# Reading a minibinder interface on a staphylococcal protein

How can a small helical protein grip a surface that mixes hydrocarbon with charge? The target is a Staphylococcus protein, or possibly one domain of it, annotated as genomic island nu Sa alpha2. Its largely helical site places Ala51, Leu54 and Ile57 near acidic Glu47, polar Gln50, basic Lys55 and several tyrosines.

Target sequence: MLEDKNDIRLLYQSVQELASEMGQNQLNTKTVSLIFLEMDLKYSIFEEVQANFLKYIAHKNSDEIIYSDLVEIINSALPTDRELSSLIINQIIVGFANNYYPILKETASNIISEEGHTIYKHFNPKNLDD

Starting 92-residue minibinder: SEEAKLKAAFNQINGLINYYNVTVLPGLIARILEEKSPKKKDELLDLFDEGLPIHQKIMKRVEELEADPNATPEQVKKLIKKEKALIKKVRN

Structure prediction before any mutation:
Amino acid sequence: MLEDKNDIRLLYQSVQELASEMGQNQLNTKTVSLIFLEMDLKYSIFEEVQANFLKYIAHKNSDEIIYSDLVEIINSALPTDRELSSLIINQIIVGFANNYYPILKETASNIISEEGHTIYKHFNPKNLDD
Amino acid sequence: SEEAKLKAAFNQINGLINYYNVTVLPGLIARILEEKSPKKKDELLDLFDEGLPIHQKIMKRVEELEADPNATPEQVKKLIKKEKALIKKVRN
């Protein structure tokens, strides 16, 4: 049984090792459930986001997906005293694209490209004036 | 023995919950997204919307019973029946 704290630590570590082997990094989430666990978000919040993403996309084509709508779905599921950074919100969207909703992959690619560019500008400020 | 029956019942309901979360629900989601008929897609969405709150209530009740020193195997078996019925309904 996974009731021992050290067994839970090994399980968590094993999931992290597998996610890394799958290519997970700060920009590209491969295991969306892990983000919810790391942010201490209840399973019911994961389910609300999953359900509302499904309802949002069910009758849409990829070009009808609007990033800000996905952000609002996530924020609406959060407890009133919780706020997530844009980085974490983006990791959730990318994760759902990879784990459940392939229709989101174009949005996820745009997110990964834009965040990669932003991180690059942060470390290389001379290039920001382009 | 009564304690062993309770533990076995919790193992069973938690296994069914995990099966629903990992297999049944993602399978229904895939069926919804693959369905080309708008009418049939909406019927599957209705099934999803109907089943998810029932499943969530069962998960919450299992949590409550796990924390209850007076929980009985019969209380947990009632939830096992409900979750099995939900799984059957969603998969059909």

All structures and binding effects here are inferred by computation, and none is observed experimentally. Each variant is built on, and compared with, the incumbent, the best design so far. Residues belong to the binder unless assigned to the target.

## Variant 1

Q: Lys41, on helix 2, lies against target Ala58 and His59 and hydrogen-bonds to that alanine's backbone. Is the K41S variant predicted to lose affinity?

A: Yes, a great deal. No reliable binding arrangement emerges, so new contacts cannot be described. Serine is probably too short to replace lysine here.

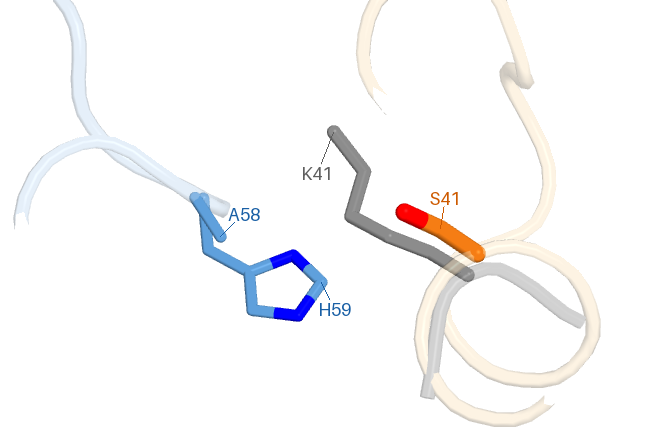
K41S beside target Ala58 and His59, with the old side chain gray, the new one orange and target residues blue. The close-ups each come from a single predicted structure, whose polar contacts are dashed; the text counts only contacts that most of the models share.

## Variant 2

Q: On helix 2, Phe48 rests on target Ala51 and Leu54, while Pro53 has no stable target partner. Are F48Y and P53E together tolerated without loss of predicted affinity?

A: Yes, it even improves, and this variant becomes the incumbent. Tyr48 keeps the ring's contacts, and Glu53 finds no partner. Glutamate may suit a helix better than proline, but neither mutation can be credited alone.

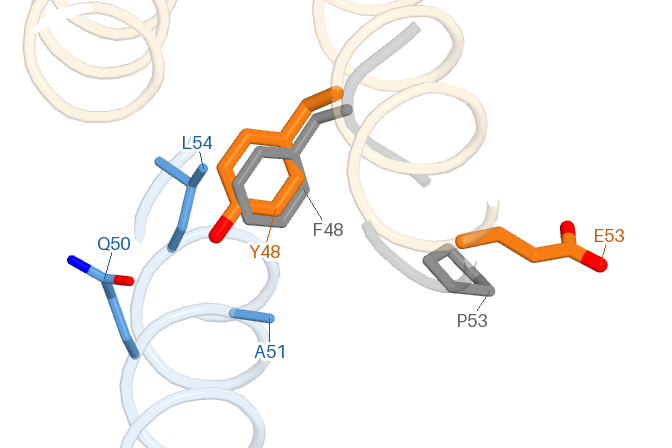
F48Y and P53E, with target Gln50, Ala51 and Leu54.

## Variant 3

Q: Gln56, on helix 2, touches and hydrogen-bonds to target Glu47. Is the Q56Y variant expected to bind worse?

A: Yes, worse. Tyr56 lies against target Ser44 instead, apparently a poor exchange for an amide's hydrogen bond to a carboxylate.

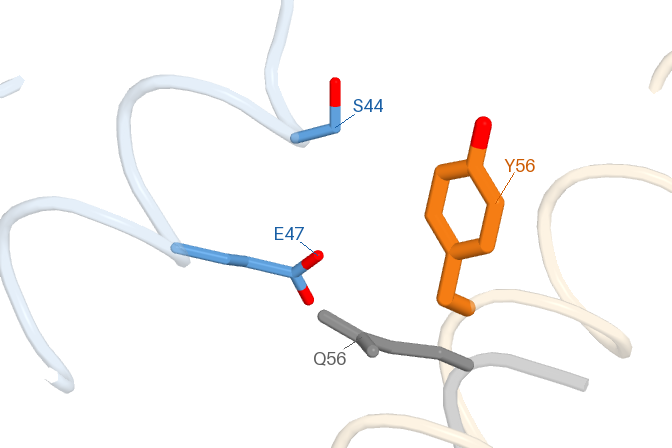
Q56Y with target Ser44 and Glu47.

## Variant 4

Q: Tyr48 covers target Ala51 and Leu54. Is modelled binding worse or better with Y48K?

A: Much worse, and the complex cannot be modelled with confidence. This nonpolar patch likely favors a broad ring, as phenylalanine and tyrosine supply, over a charged chain.

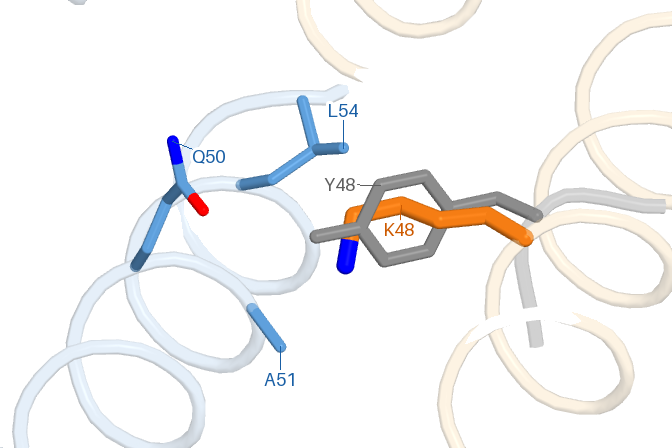
Y48K near target Gln50, Ala51 and Leu54.

## Variant 5

Q: Met59, on helix 2, only grazes target Glu47 in the incumbent. Does the M59R variant lose predicted affinity?

A: No, it gains affinity and becomes the incumbent. Arg59 forms a salt bridge with target Glu47, plausibly because it combines methionine's reach with a complementary charge.

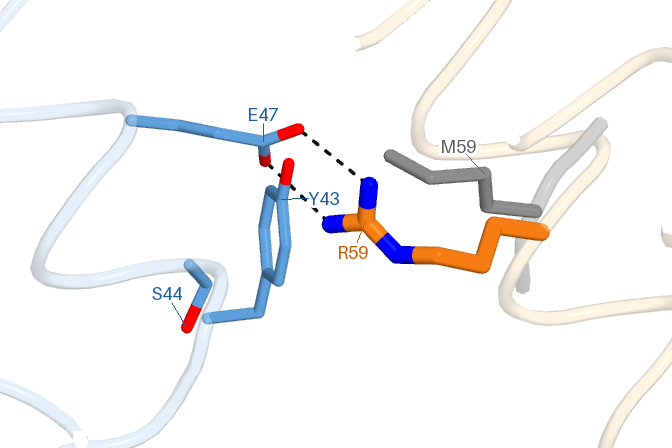
M59R with target Tyr43, Ser44 and Glu47.

## Variant 6

Q: Lys5, on helix 1, makes no lasting target contact. Is K5E tolerated without loss of computed affinity?

A: Yes, affinity is essentially unchanged, and the incumbent stays. Glu5 also sits away from the target, which probably makes the charge reversal unimportant.

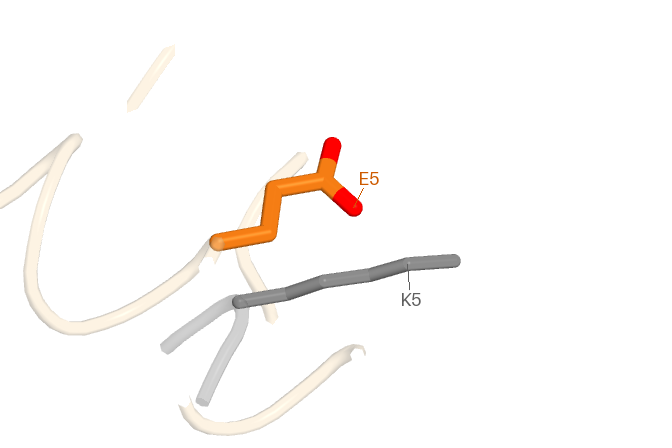
K5E, with no target residue close enough to draw.

## Variant 7

Q: Ile29, on helix 1, nestles against target Gln50, Leu54 and Tyr101. Is the I29V variant predicted to bind worse?

A: No, about equally, so the incumbent stays. Val29 keeps only target Leu54, while Pro26 leaves target Tyr100 and Leu33 leaves target Tyr101. A compact hydrophobic group on the target's Leu54 may be enough.

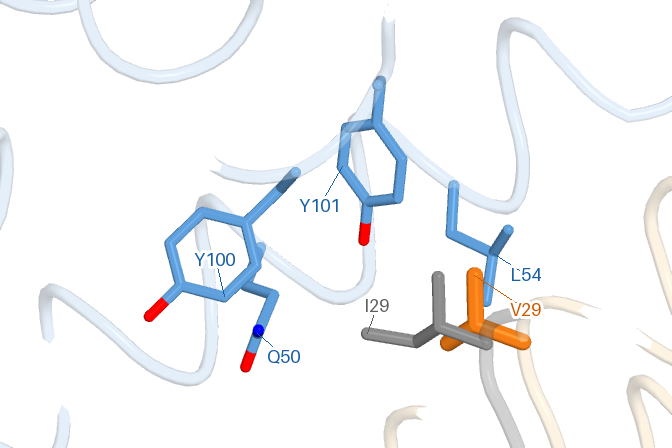
I29V among target Gln50, Leu54, Tyr100 and Tyr101.

## Variant 8

Q: Asn21, on helix 1, touches and hydrogen-bonds to target Tyr43, and Arg59 pairs with target Glu47. Is predicted binding worse or better with N21L plus R59E?

A: Worse. Leu21 keeps the contact without the hydrogen bond. Glu59 puts negative charge beside target Glu47, which Leu52 no longer touches. Both the lost bond and repulsion could contribute.

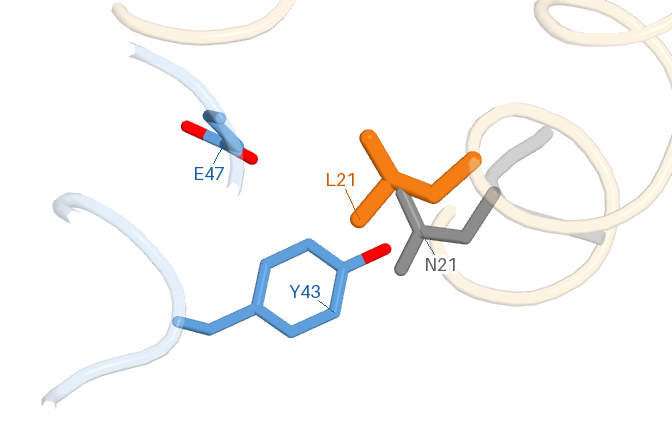
N21L with target Tyr43 and Glu47.

## Variant 9

Q: Asn21 hydrogen-bonds to target Tyr43, and Lys41 to the backbone of target Ala58. Does the N21E plus K41H variant lose modelled affinity?

A: Yes, affinity is lost. Both bonds disappear, Glu21 brings like charge near target Glu47, and His41 touches only target Ala58. Ile29 and Leu33 also leave target Leu54, and Leu33 leaves target Ile57, suggesting wider loosening.

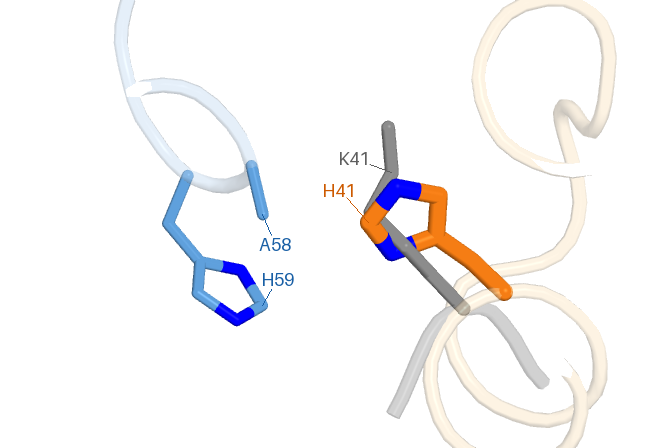
K41H beside target Ala58 and His59.

## Variant 10

Q: Leu33, on helix 1, fits against target Leu54, Ile57 and Tyr101. Is L33R tolerated without loss of predicted affinity?

A: No, the loss is large. Arg33 touches target Pro102 instead, and Pro26 loses target Tyr100. The hydrophobic cluster seems unable to accommodate a long, charged side chain.

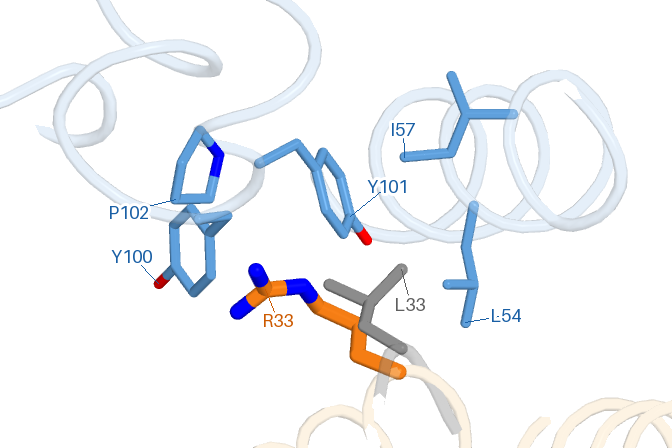
L33R with target Leu54, Ile57, Tyr100, Tyr101 and Pro102.

## Variant 11

Q: Ile29 contacts target Gln50, Leu54 and Tyr101. Is the I29W variant expected to bind worse?

A: Yes, far worse. Trp29 keeps target Gln50 and Leu54 but trades target Tyr101 for Tyr100, which Pro26 loses. Valine's tolerated substitution also costs that proline contact, so excess bulk is the likelier cause.

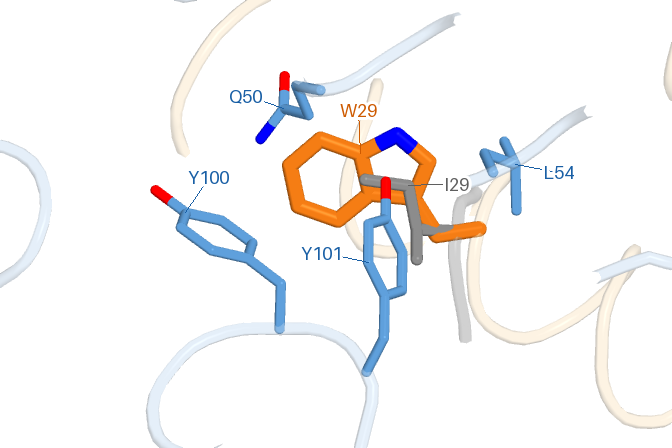
I29W among target Gln50, Leu54, Tyr100 and Tyr101.

## Variant 12

Q: Asn21 and Lys41 hydrogen-bond to target Tyr43 and Ala58, respectively. Is computed binding worse or better with N21V plus K41M?

A: Worse. Val21 and Met41 touch the same target residues as before, but neither hydrogen-bonds, and Pro26 loses target Tyr100. Nonpolar contact alone appears insufficient at one or both positions.

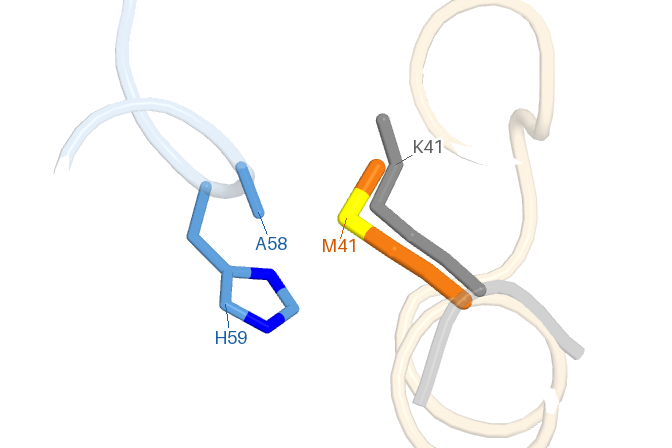
K41M beside target Ala58 and His59.

## Variant 13

Q: Leu33 meets target Leu54, Ile57 and Tyr101, while Leu52, on helix 2, leans on target Glu47. Does the L33T plus L52Y variant lose predicted affinity?

A: Yes, heavily. Thr33 only brushes those partners, and Ile29 loses target Leu54, although Tyr52 adds target Ala51. An underfilled hydrophobic cluster is a plausible cause, but tyrosine may share the blame.

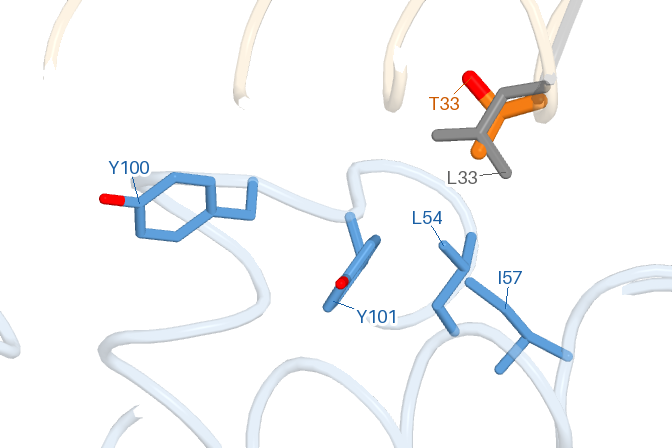
L33T with target Leu54, Ile57, Tyr100 and Tyr101.

## Variant 14

Q: Pro26, on helix 1, rests on target Tyr100, and Lys41 engages target Ala58 and His59. Are P26I and K41R together tolerated without loss of modelled affinity?

A: No, affinity falls sharply. Yet Ile26 keeps its partner, and Arg41 preserves lysine's interactions while adding a hydrogen bond to target His59. The contacts do not explain this result.

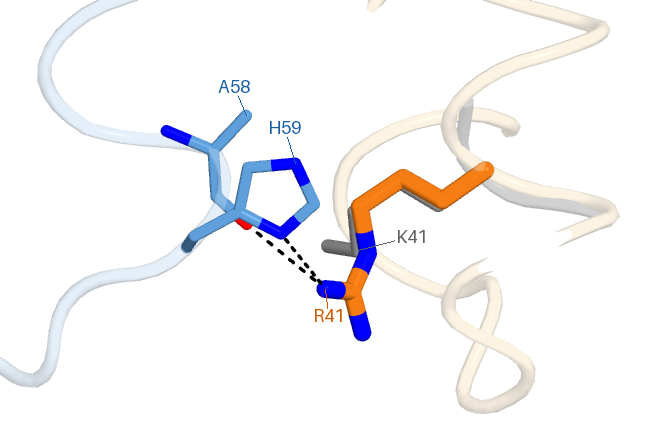
K41R beside target Ala58 and His59.

## Variant 15

Q: Asp42, on helix 2, hydrogen-bonds to target His59. Is the D42P variant predicted to bind worse?

A: Yes, worse. Pro42 has no stable target contact. The missing hydrogen bond probably matters, and proline may also strain the helix.

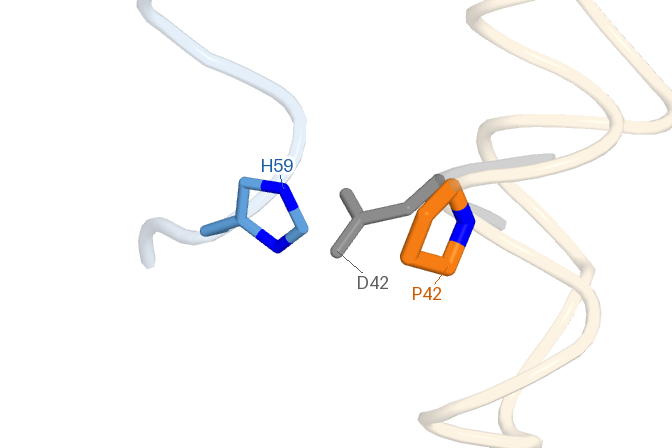
D42P near target His59.

## Variant 16

Q: Asn21 hydrogen-bonds to target Tyr43, and Arg59 salt-bridges target Glu47. Is predicted binding worse or better with N21L plus R59Y?

A: Worse. Leu21 touches the tyrosine without bonding, and Tyr59 finds no lasting partner. His55 gains a hydrogen bond to target Glu47, apparently too little compensation. Unlike variant 8, this one adds no like charge, so repulsion cannot explain both losses.

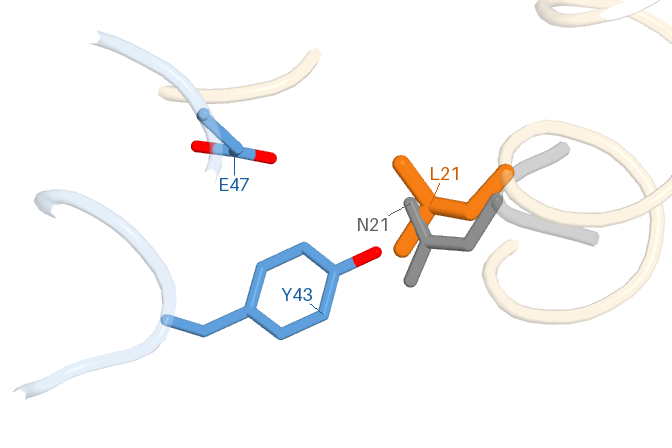
N21L with target Tyr43 and Glu47.

## Variant 17

Q: On helix 2, Leu45 covers target Leu54 and Ala58, and Leu52 touches target Glu47. Does the L45V plus L52R variant lose computed affinity?

A: Yes, affinity is lost. Val45 merely skims target Lys55. Arg52 lies on target Ala51, close to that lysine's positive charge, without pairing with the glutamate. Lost packing, repulsion or both may be responsible.

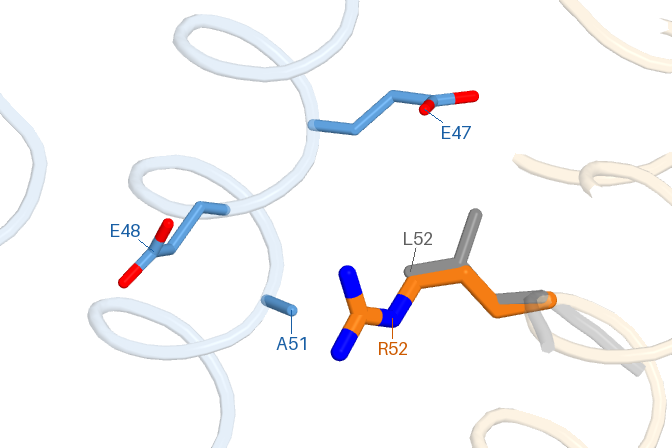
L52R with target Glu47, Glu48 and Ala51.

## Variant 18

Q: Leu25, on helix 1, has no consistent target contact. Is L25R tolerated without loss of predicted affinity?

A: Yes, it improves greatly, making this variant the incumbent. Arg25 lies along target Glu47, forms a salt bridge with it and hydrogen-bonds to target Gln50. Tyr48 also gains a hydrogen bond to that glutamine. Arginine's length and multiple donors seem to tie an unused position into a polar network.

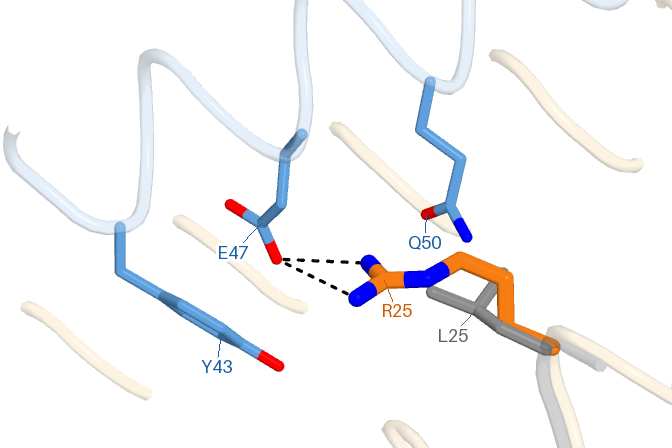
L25R with target Tyr43, Glu47 and Gln50.

## Variant 19

Q: Ile29 sits against target Gln50, Leu54 and Tyr101. Is the I29N variant expected to bind worse?

A: Yes, worse. Asn29 loses target Gln50, keeps the other partners and hydrogen-bonds to target Tyr101. That bond probably fails to repay the cost of placing a polar amide against leucine.

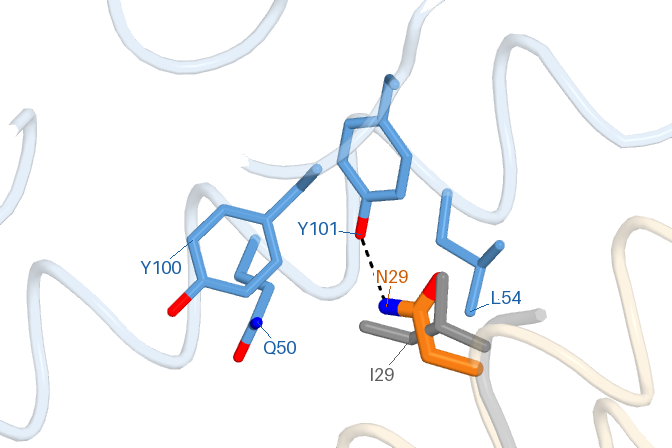
I29N among target Gln50, Leu54, Tyr100 and Tyr101.

## The final design

The overall best is variant 18, carrying L25R, F48Y, P53E and M59R. Its interface is modelled with confidence, and it is predicted to bind far better than the starting design.

Final sequence: SEEAKLKAAFNQINGLINYYNVTVRPGLIARILEEKSPKKKDELLDLYDEGLEIHQKIRKRVEELEADPNATPEQVKKLIKKEKALIKKVRN

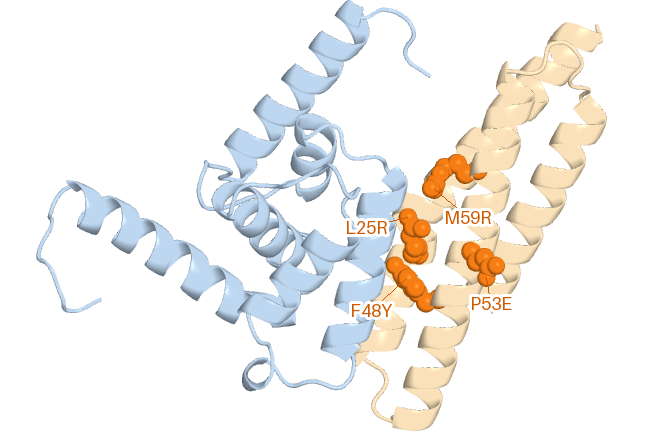
The final complex, with the target pale blue, the binder pale orange and side chains that differ from the start as orange spheres.

## What this target wants

The predictions favor a fitted hydrophobic center around target Leu54: isoleucine or valine at binder position 29, leucine at 33 and an aromatic ring at 48. Ile32 and Leu45 complete this patch, though neither is tested alone.

Beside it, they favor arginines at 25 and 59, both reaching target Glu47, and glutamine at 56. Arg25 and Tyr48 also hydrogen-bond to target Gln50. At the edges, they favor keeping Lys41 and Asp42 against target Ala58 and His59. Asn21 on target Tyr43 and Pro26 on target Tyr100 look worth keeping too, although that evidence comes only from paired mutations. The salt bridge from Asp49 to target Lys55 remains untested.

The predictions disfavor charge at 33 or 48, bulk or polarity at 29, serine at 41 and proline at 42. Less certainly, they warn against acids near target Glu47 and positive charge near target Lys55.